Mutating a nanobody against ribosomal RNA large subunit methyltransferase H

The target was ribosomal RNA large subunit methyltransferase H from Pseudomonadota: MKIQIIAVGRKMPEWVDVACSDYLKRMPRELNIQLTTIALAQRKSRVSAEQLRRQEGALILKKIPRGSFSIALDEHGKQWSSLEWSEQMERWLPEYAQVNLIIGGPEGLADQCRKACAQTIALGRMTMPHALVRVVLIEQLYRASTLLSGHPYHRE

The starting nanobody, numbered sequentially along its chain, was: QVQLVESGGGLVQPGGSLRLSCAASGFTSRPSRMGWYRQAPGKQRELVARFIGGYWKVYADSVKGRFTISGDNAKNTVYLQMNSLKPEDTAVYYCNAAVFRRGPSGDYDDYWGQGTQVTVSS

A model of the two together, with the target as the first chain:
């Protein structure tokens, strides 16, 4: 199985890239977790938030293979505990060749992307800076993997 | 009715090898996990090796590089190849399978075999 994280924003602070890289290299090979970045839509005078979301959404949709299973990350989605993340990941393993986890840009996710997703999940009720969302997601995926494998990390 | 039947246990000298087999029958749903646990006298039962999702192999640190889990889907059988056996590997070895219960929770129905004794002694 492949887990593709599709995240808007290619240029991130160094601490984001270091944190993401550190957790990604720890992932079990069987999950094949990969980060795919999408270019941030250019903020020009008189471009609305909706137009920015739509531009970014079109690029996101190009990265979603036909027949793959997609989940949107949005603060208004259903919250999963770390245990629920591990259970869902375990259900995905025999069911899907590829799962996509989608993080929109600072303006949020376009409706066309939400409609392409089977589920919408929140990492929590708190609002987070855009760059932090991918770090938290990657850490939670690693934690879920250690719950499945029994690695002691998940107790921290 | 679910049944897990272990075989292949016995007495072996240090450095020797054994292959355990677990024949599974009676499952209506494919198990999400299948594998091996062991319990030495006076100790808690511990994971030795298992499949997750039918292909993700996980091993206890104490057996990595010495033990190999494998499966034969045509025979509904799971194997544990145990090489370079040590006295501390002496235990009763149990086959385990876990099946997801339906619903949003991660509850499992666990099934266990009767166990097979492995003794590593000179």
């Amino acid at each position: 199985m492949k887990i593709q994280i599709i995240a808007v924003g290619r240029k991130m602070p160094e601490w984001v890239d270091v944190a993401c890289s550190d957790y990604l290299k720890r992932m079990p090979r069987e999950l094949n977790i990969q980060l795919t970045t999408i270019a941030l839509a250019q903020r020009k005078s008189r471009v609305s938030a909706e137009q920015l979301r739509r531009q970014e959404g079109a690029l996101i949709l190009k990265k979603i293979p036909r027949g793959s299973f997609s989940i949107a990350l949005d603060e208004h989605g259903k919250q999963w505990s770390s245990l629920e993340w591990s259970e869902q990941m375990e259900r995905w393993l025999p069911e899907y060749a590829q799962v996509n986890l989608i993080i929109g840009g600072p303006e949020g996710l376009a409706d066309q992307c939400r409609k392409a997703c089977a589920q919408t999940i929140a990492l929590g009720r708190m609002t987070m800076p855009h760059a932090l969302v991918r770090v938290v997601l990657i850490e939670q995926l690693y934690r879920a993997s250690t719950l499945l494998s029994g690695h002691p990390y998940h107790r921290e | 009715q679910v049944q897990l039947v272990e075989s292949g246990g016995g007495l072996v000298q240090p450095g020797g090898s054994l292959r355990l087999s677990c024949a599974a029958s009676g499952f209506t749903s494919r198990p999400s996990r299948m594998g091996w646990y062991r319990q030495a006298p006076g100790k808690q039962r511990e994971l030795v090796a298992r499949f997750i999702g039918g292909y993700w192999k996980v091993y206890a640190d104490s057996v990595k590089g010495r033990f190999t889990i494998s499966g034969d889907n045509a025979k509904n059988t799971v194997y544990l190849q145990m090489n370079s056996l040590k006295p501390e590997d002496t235990a009763v070895y149990y086959c385990n399978a876990a099946v997801f219960r339906r619903g949003p929770s991660g509850d499992y129905d666990d099934y266990w075999g009767q166990g097979t004794q492995v003794t590593v002694s000179s």

Every structure and binding outcome described here was computed, and none was measured in an experiment.

Round 1 combined Y55F in CDR2 with V99A in CDR3, and the variant ranked far worse than the starting design. The binder's Tyr55 had rested against the target's Glu30 and Leu93 and hydrogen-bonded to the backbone of Met1 and Leu93, while Val99 had made no steady contact. Phenylalanine lacks the hydroxyl for such bonds, but the variant could not be placed reliably on the target, so the cause stayed uncertain. Both mutations were dropped.

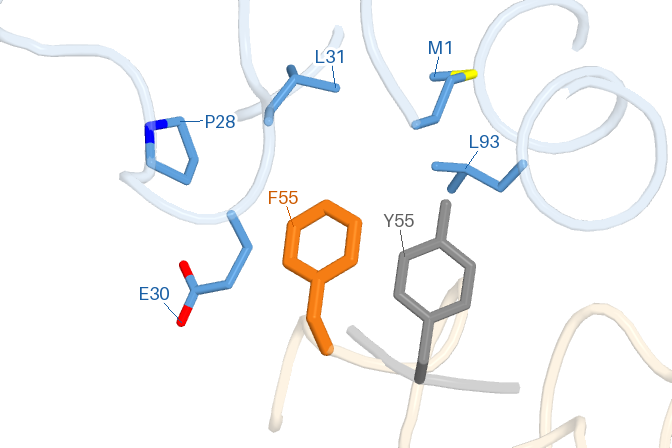
Y55F beside target residues Met1, Glu30 and Leu93, with the old side chain gray, the new one orange and the target's residues blue. The close-ups each come from a single predicted structure, whose polar contacts are dashed; only those that persist from model to model count as bonds in the text.

In round 2, W56H and G106Y came out far behind in the prediction and were discarded. The binder's Trp56, in CDR2, had spread across the target's Pro28, Glu30, Ser145, Leu148 and Ser149, and Gly106, in CDR3, had bonded to Glu87 through its backbone. No dependable binding geometry emerged. Histidine may have been too small to cover that patch, or tyrosine may have distorted the loop.

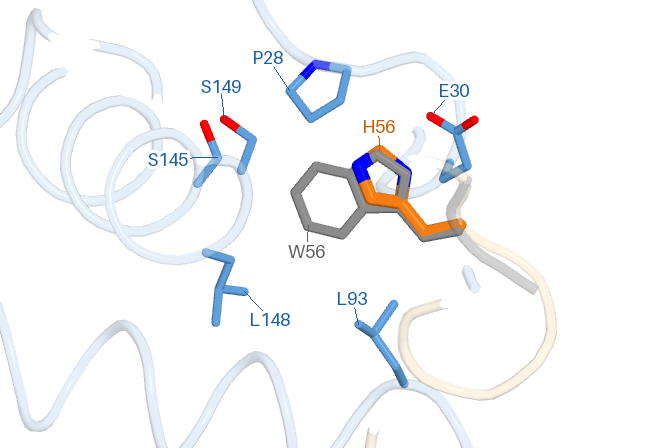
W56H near target residues Pro28, Glu30 and Leu148, with the variant laid onto the earlier design's pose.

Round 3 introduced S105Y and Y108R in CDR3, and predicted affinity increased greatly. Where Ser105 had only grazed the target's Glu87, Tyr105 lay against Lys78 and Trp80 and hydrogen-bonded to Trp80 and Gln119. Arg108 replaced a tyrosine's packing and hydrogen bond at the target's Glu90 with a salt bridge, a natural pairing for an acidic side chain. The CDR3 backbone also gained bonds to the target's Gln88 and Arg91. Either mutation could have driven the gain, and both entered the best design so far.

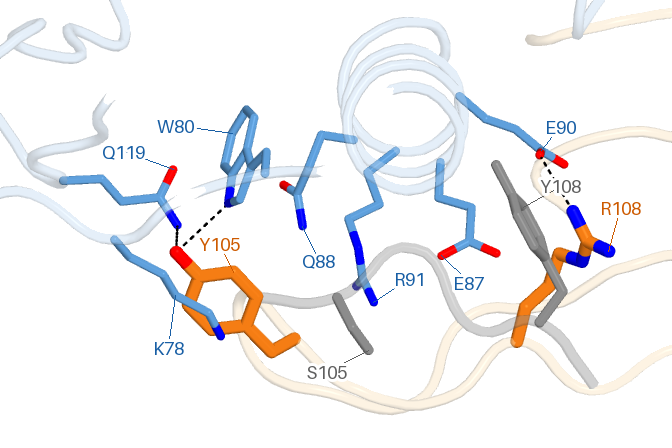
S105Y and Y108R with target residues Lys78, Trp80, Glu90 and Gln119, the old binder laid onto the new pose.

S32F and P104Y, in round 4, ranked far worse and were not kept. The binder's Ser32, in CDR1, had hydrogen-bonded to the target's Glu90, and the backbone of Pro104 had bonded to Gln88 and Arg91. The variant's position on the target was unresolved. Phenylalanine cannot supply serine's hydrogen bond, and removing proline may have loosened CDR3.

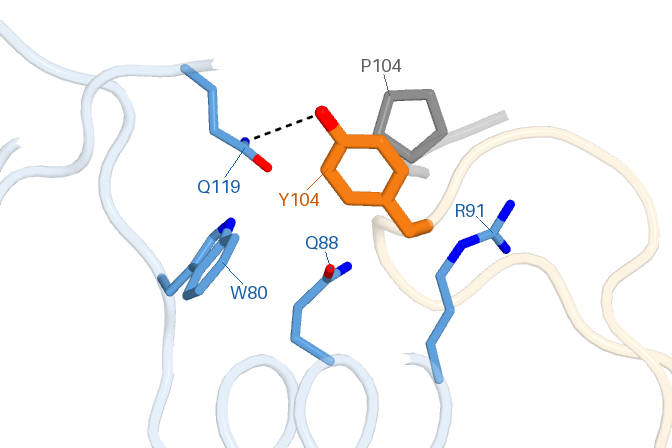
P104Y near target residues Trp80, Gln88 and Arg91.

With F100W and Y105R, the round 5 variant was predicted to bind worse and was set aside. The binder's Trp100 kept phenylalanine's packing on the target's Glu87, Glu90 and Arg91 and added a hydrogen bond to Glu90. Arg105 found a salt bridge with the target's Glu84, but gave up tyrosine's contacts and brought a positive charge close to Lys78. That repulsion may have contributed, along with lost CDR3 backbone bonds.

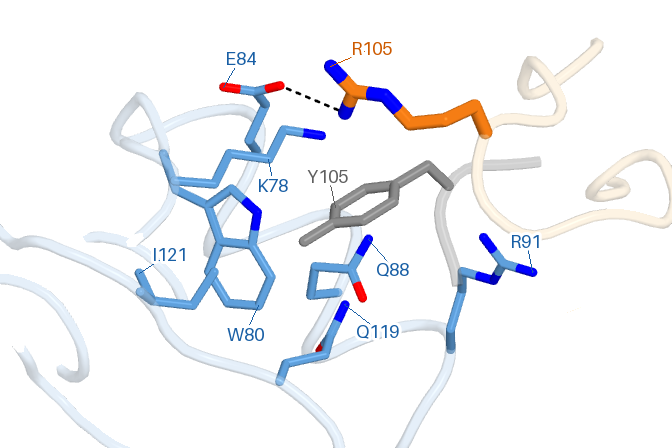
Y105R among target residues Lys78, Trp80 and Glu84.

Round 6 paired V99A with Y105D and ranked about the same, so neither was adopted. Position 99 still had no steady contact. The binder's Asp105 only brushed the target's Arg91, and tyrosine's contacts disappeared, as did the backbone bonds from Pro104. The contacts did not explain why this cost so little, but the result suggested that Tyr105 was not indispensable.

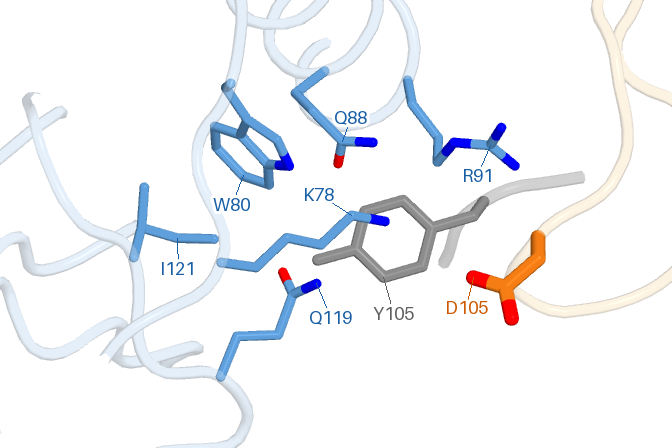
Y105D with target residues Lys78, Trp80 and Arg91.

In round 7, P31I and Y55F came out ahead in the prediction and were carried forward. The binder's Phe55 lost tyrosine's hydrogen bonds but nestled against the target's Met1, Glu30 and Leu93, a partly nonpolar patch suited to a plain ring. Ile31 made only glancing contact with the target's Pro94, yet its CDR1 neighbor Arg30 now lay against Pro94 and formed a salt bridge with Glu95. Removing proline may have freed the loop to do this. Y55F had also been part of round 1, so its partner mutation or the surrounding sequence evidently mattered.

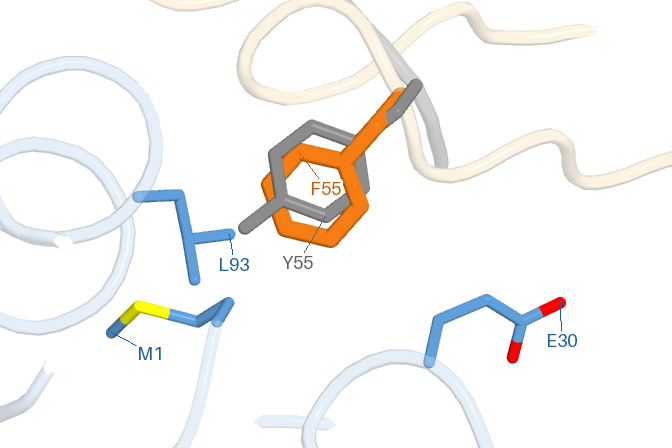
Y55F against target residues Met1, Glu30 and Leu93.

K57T and V99A left predicted affinity essentially unchanged in round 8, and the best design so far stood. In CDR2, Thr57 skimmed the target's Glu30 just as lysine had, and Ala99 had no steady partner. The binder's Arg33 lost some packing on Glu90, but both mutated positions appeared peripheral.

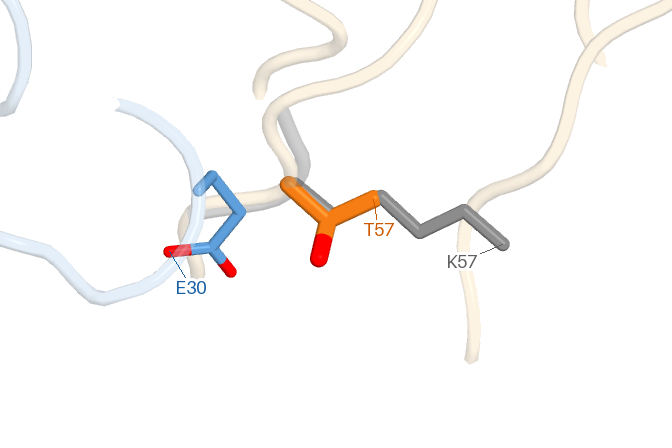
K57T near the target's Glu30.

Round 9 tried R101K and R108H, which ranked far worse and were rejected. The binder's Lys101 gained a backbone bond to the target's Arg91. His108 touched Glu90 and hydrogen-bonded to it, but the salt bridge was gone, and the binder's Arg30, Trp56 and Tyr105 also lost contacts. Histidine is shorter than arginine and mostly uncharged, which plausibly made it a poorer partner for glutamate.

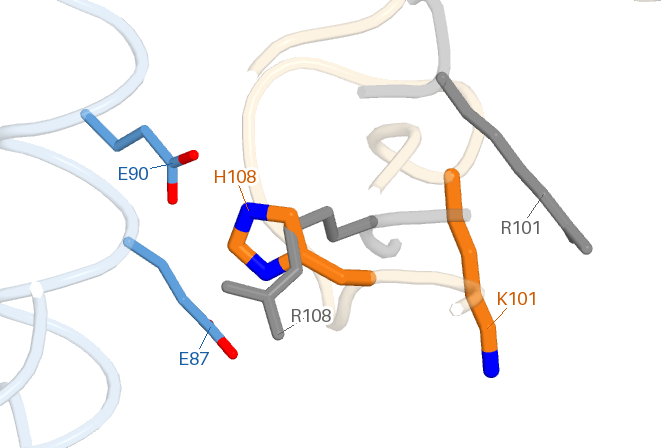
R108H and R101K with target residues Glu87 and Glu90.

Predicted affinity decreased sharply with G53F and A98K in round 10, and neither was retained. The binder's Gly53, in CDR2, had sat at the edge of the target's Leu93 and Pro94, and Ala98, in CDR3, had just reached Glu90. The prediction offered no trustworthy complex. These small residues may have occupied spaces too tight for long or bulky replacements.

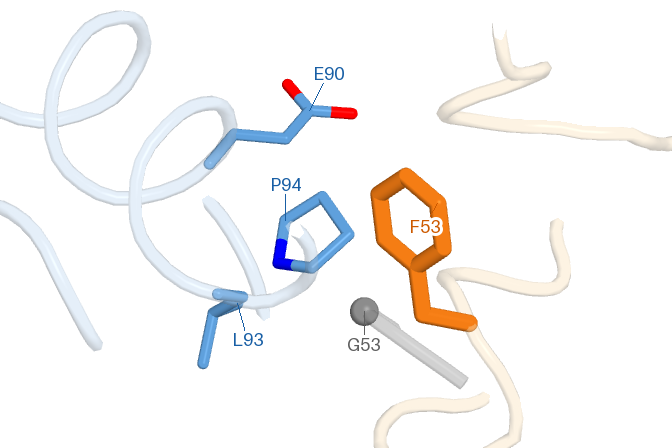
G53F near target residues Glu90, Leu93 and Pro94.

Round 11 restored two starting residues through F55Y and R108Y, and the variant was predicted to bind far worse. It gave up the arginine that paired with the target's Glu90 and returned a hydroxyl to the ring beside Met1 and Leu93. No reliable arrangement was found, although both tyrosines had made contacts in the starting design, so their fit may have depended on the rest of the loops. Phe55 and Arg108 stayed.

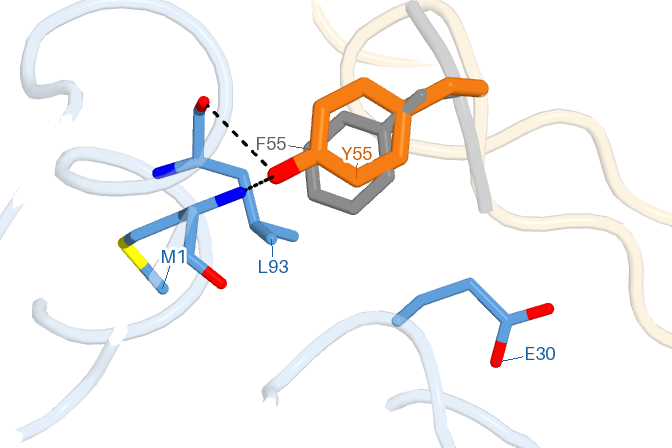
F55Y beside target residues Met1, Glu30 and Leu93.

F55N and V58A, both in CDR2, fell far behind in the round 12 prediction and were dropped. The binder's Ala58 still met the target's Ser149, but Asn55 left Met1 and Leu93 and scarcely reached Glu30. The salt bridge from the binder's Arg30 to Glu95 also vanished. A small polar side chain probably could not fill the space that an aromatic ring had covered.

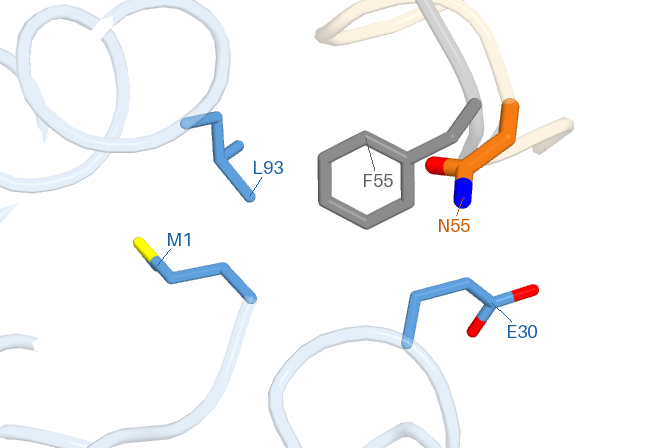
F55N with target residues Met1, Glu30 and Leu93.

In round 13, F100L and G103D ranked far worse and were discarded. The binder's Leu100 held on to the target's Glu90 and Arg91 but no longer reached Glu87. Asp103 lost the backbone bond that glycine had made to Arg91, and contacts in the other two CDRs slipped. The smaller side chain at 100 or the loss of glycine's flexibility could have been responsible.

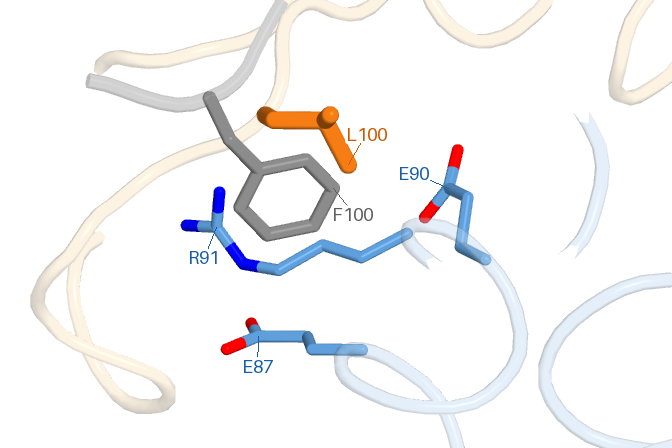
F100L against target residues Glu87, Glu90 and Arg91.

Round 14 brought G53M and P104L, a large decrease in predicted affinity, and no change to the best design so far. The binder's Met53 found no steady partner. Leu104 traded proline's backbone bond to the target's Gln88 for contacts with Phe69, Ala118 and Gln119. Meanwhile the binder's Arg33, Phe55 and Trp56 lost packing on Glu90, Met1 and Ser145, respectively. The new contacts may have come at the price of shifting the established interface.

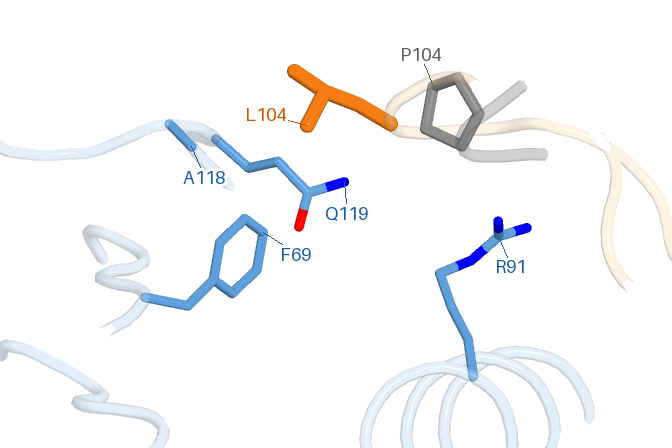
P104L with target residues Phe69, Arg91, Ala118 and Gln119.

The round 15 variant, carrying R33L and G103D, was predicted to bind far worse and was not kept. Leu33, in CDR1, hardly met the target's Glu90, where arginine had packed and formed a salt bridge. The binder's Asp103 did make a salt bridge with Arg91, in place of glycine's backbone bond, but Tyr105 came away from the target's Trp80. Lost charge pairing at Glu90 was a plausible cause, although G103D had also appeared in the large decline of round 13.

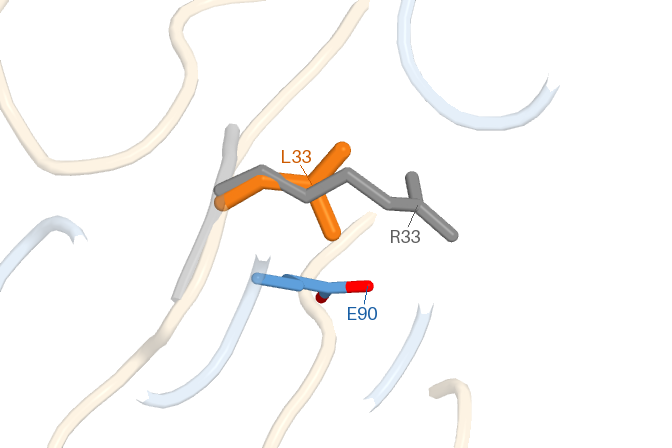
R33L beside the target's Glu90.

Round 16 combined V99A with D107P in CDR3, and the variant ranked better, becoming the best design so far. The binder's Ala99 made no steady contact, and Pro107 only grazed the target's Arg91, as aspartate had. The contacts did not account for the gain. Proline may have stiffened the loop in a useful shape, but its effect was never tested alone.

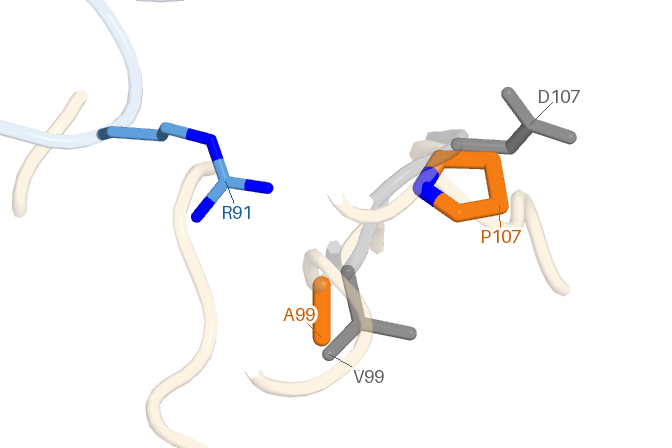
D107P and V99A with the target's Arg91.

V58I and R108H came out far behind in the round 17 prediction and were rejected. The binder's Ile58 rested on the target's Ser149 as valine had. His108 again exchanged the salt bridge to Glu90 for packing and a hydrogen bond, and Tyr105 lost its hold on the target's Lys78 and Trp80. Together with rounds 9 and 11, this suggested a preference for arginine at 108, though each replacement came with a second mutation.

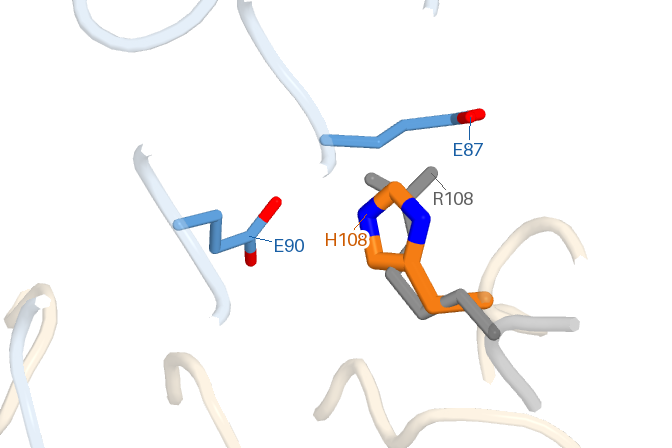
R108H with target residues Glu87 and Glu90.

The best design overall came from round 16 and ranked far better than the start, with a confidently predicted interface. It carried P31I, Y55F, V99A, S105Y, D107P and Y108R: QVQLVESGGGLVQPGGSLRLSCAASGFTSRISRMGWYRQAPGKQRELVARFIGGFWKVYADSVKGRFTISGDNAKNTVYLQMNSLKPEDTAVYYCNAAAFRRGPYGPRDDYWGQGTQVTVSS

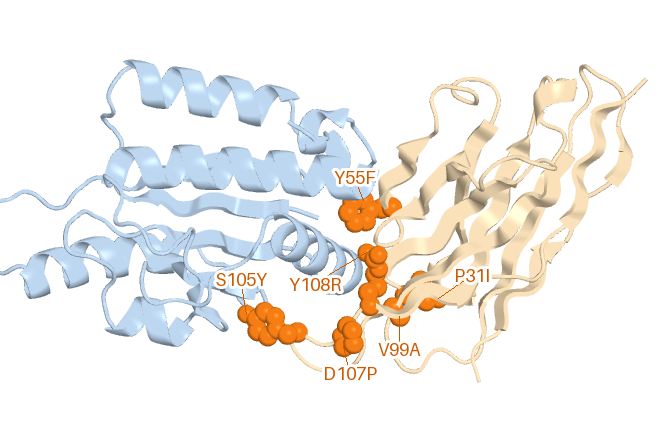
The whole final complex, with the target pale blue, the binder pale orange and the side chains that differ from the start as orange spheres.

The predictions favored a binder that surrounded the target's helical Glu90 with positive and polar partners: arginines at 33 and 108 and serine at 32, with Phe100 lying across Glu87, Glu90 and Arg91. In CDR2 they favored aromatic side chains, with Phe55 on the target's Met1, Glu30 and Leu93 and Trp56 covering the patch from Pro28 to Leu148 and Ser149. The binder's Arg30 added a salt bridge to Glu95, while Gly103, Pro104 and Gly106 presented backbone to the target's Gln88 and Arg91. Tyr105 suited the target's Lys78 and Trp80 but appeared replaceable, and positions 57 and 99 seemed tolerant.

The predictions disfavored variants that removed a positive charge beside Glu90, shrank the rings at 55, 56 or 100, put arginine at 105 near Lys78, or replaced the compact residues at 53, 98, 103, 104 and 106 with larger ones. Because mutations always came in pairs, these preferences remained inferences, best supported where the same pattern recurred.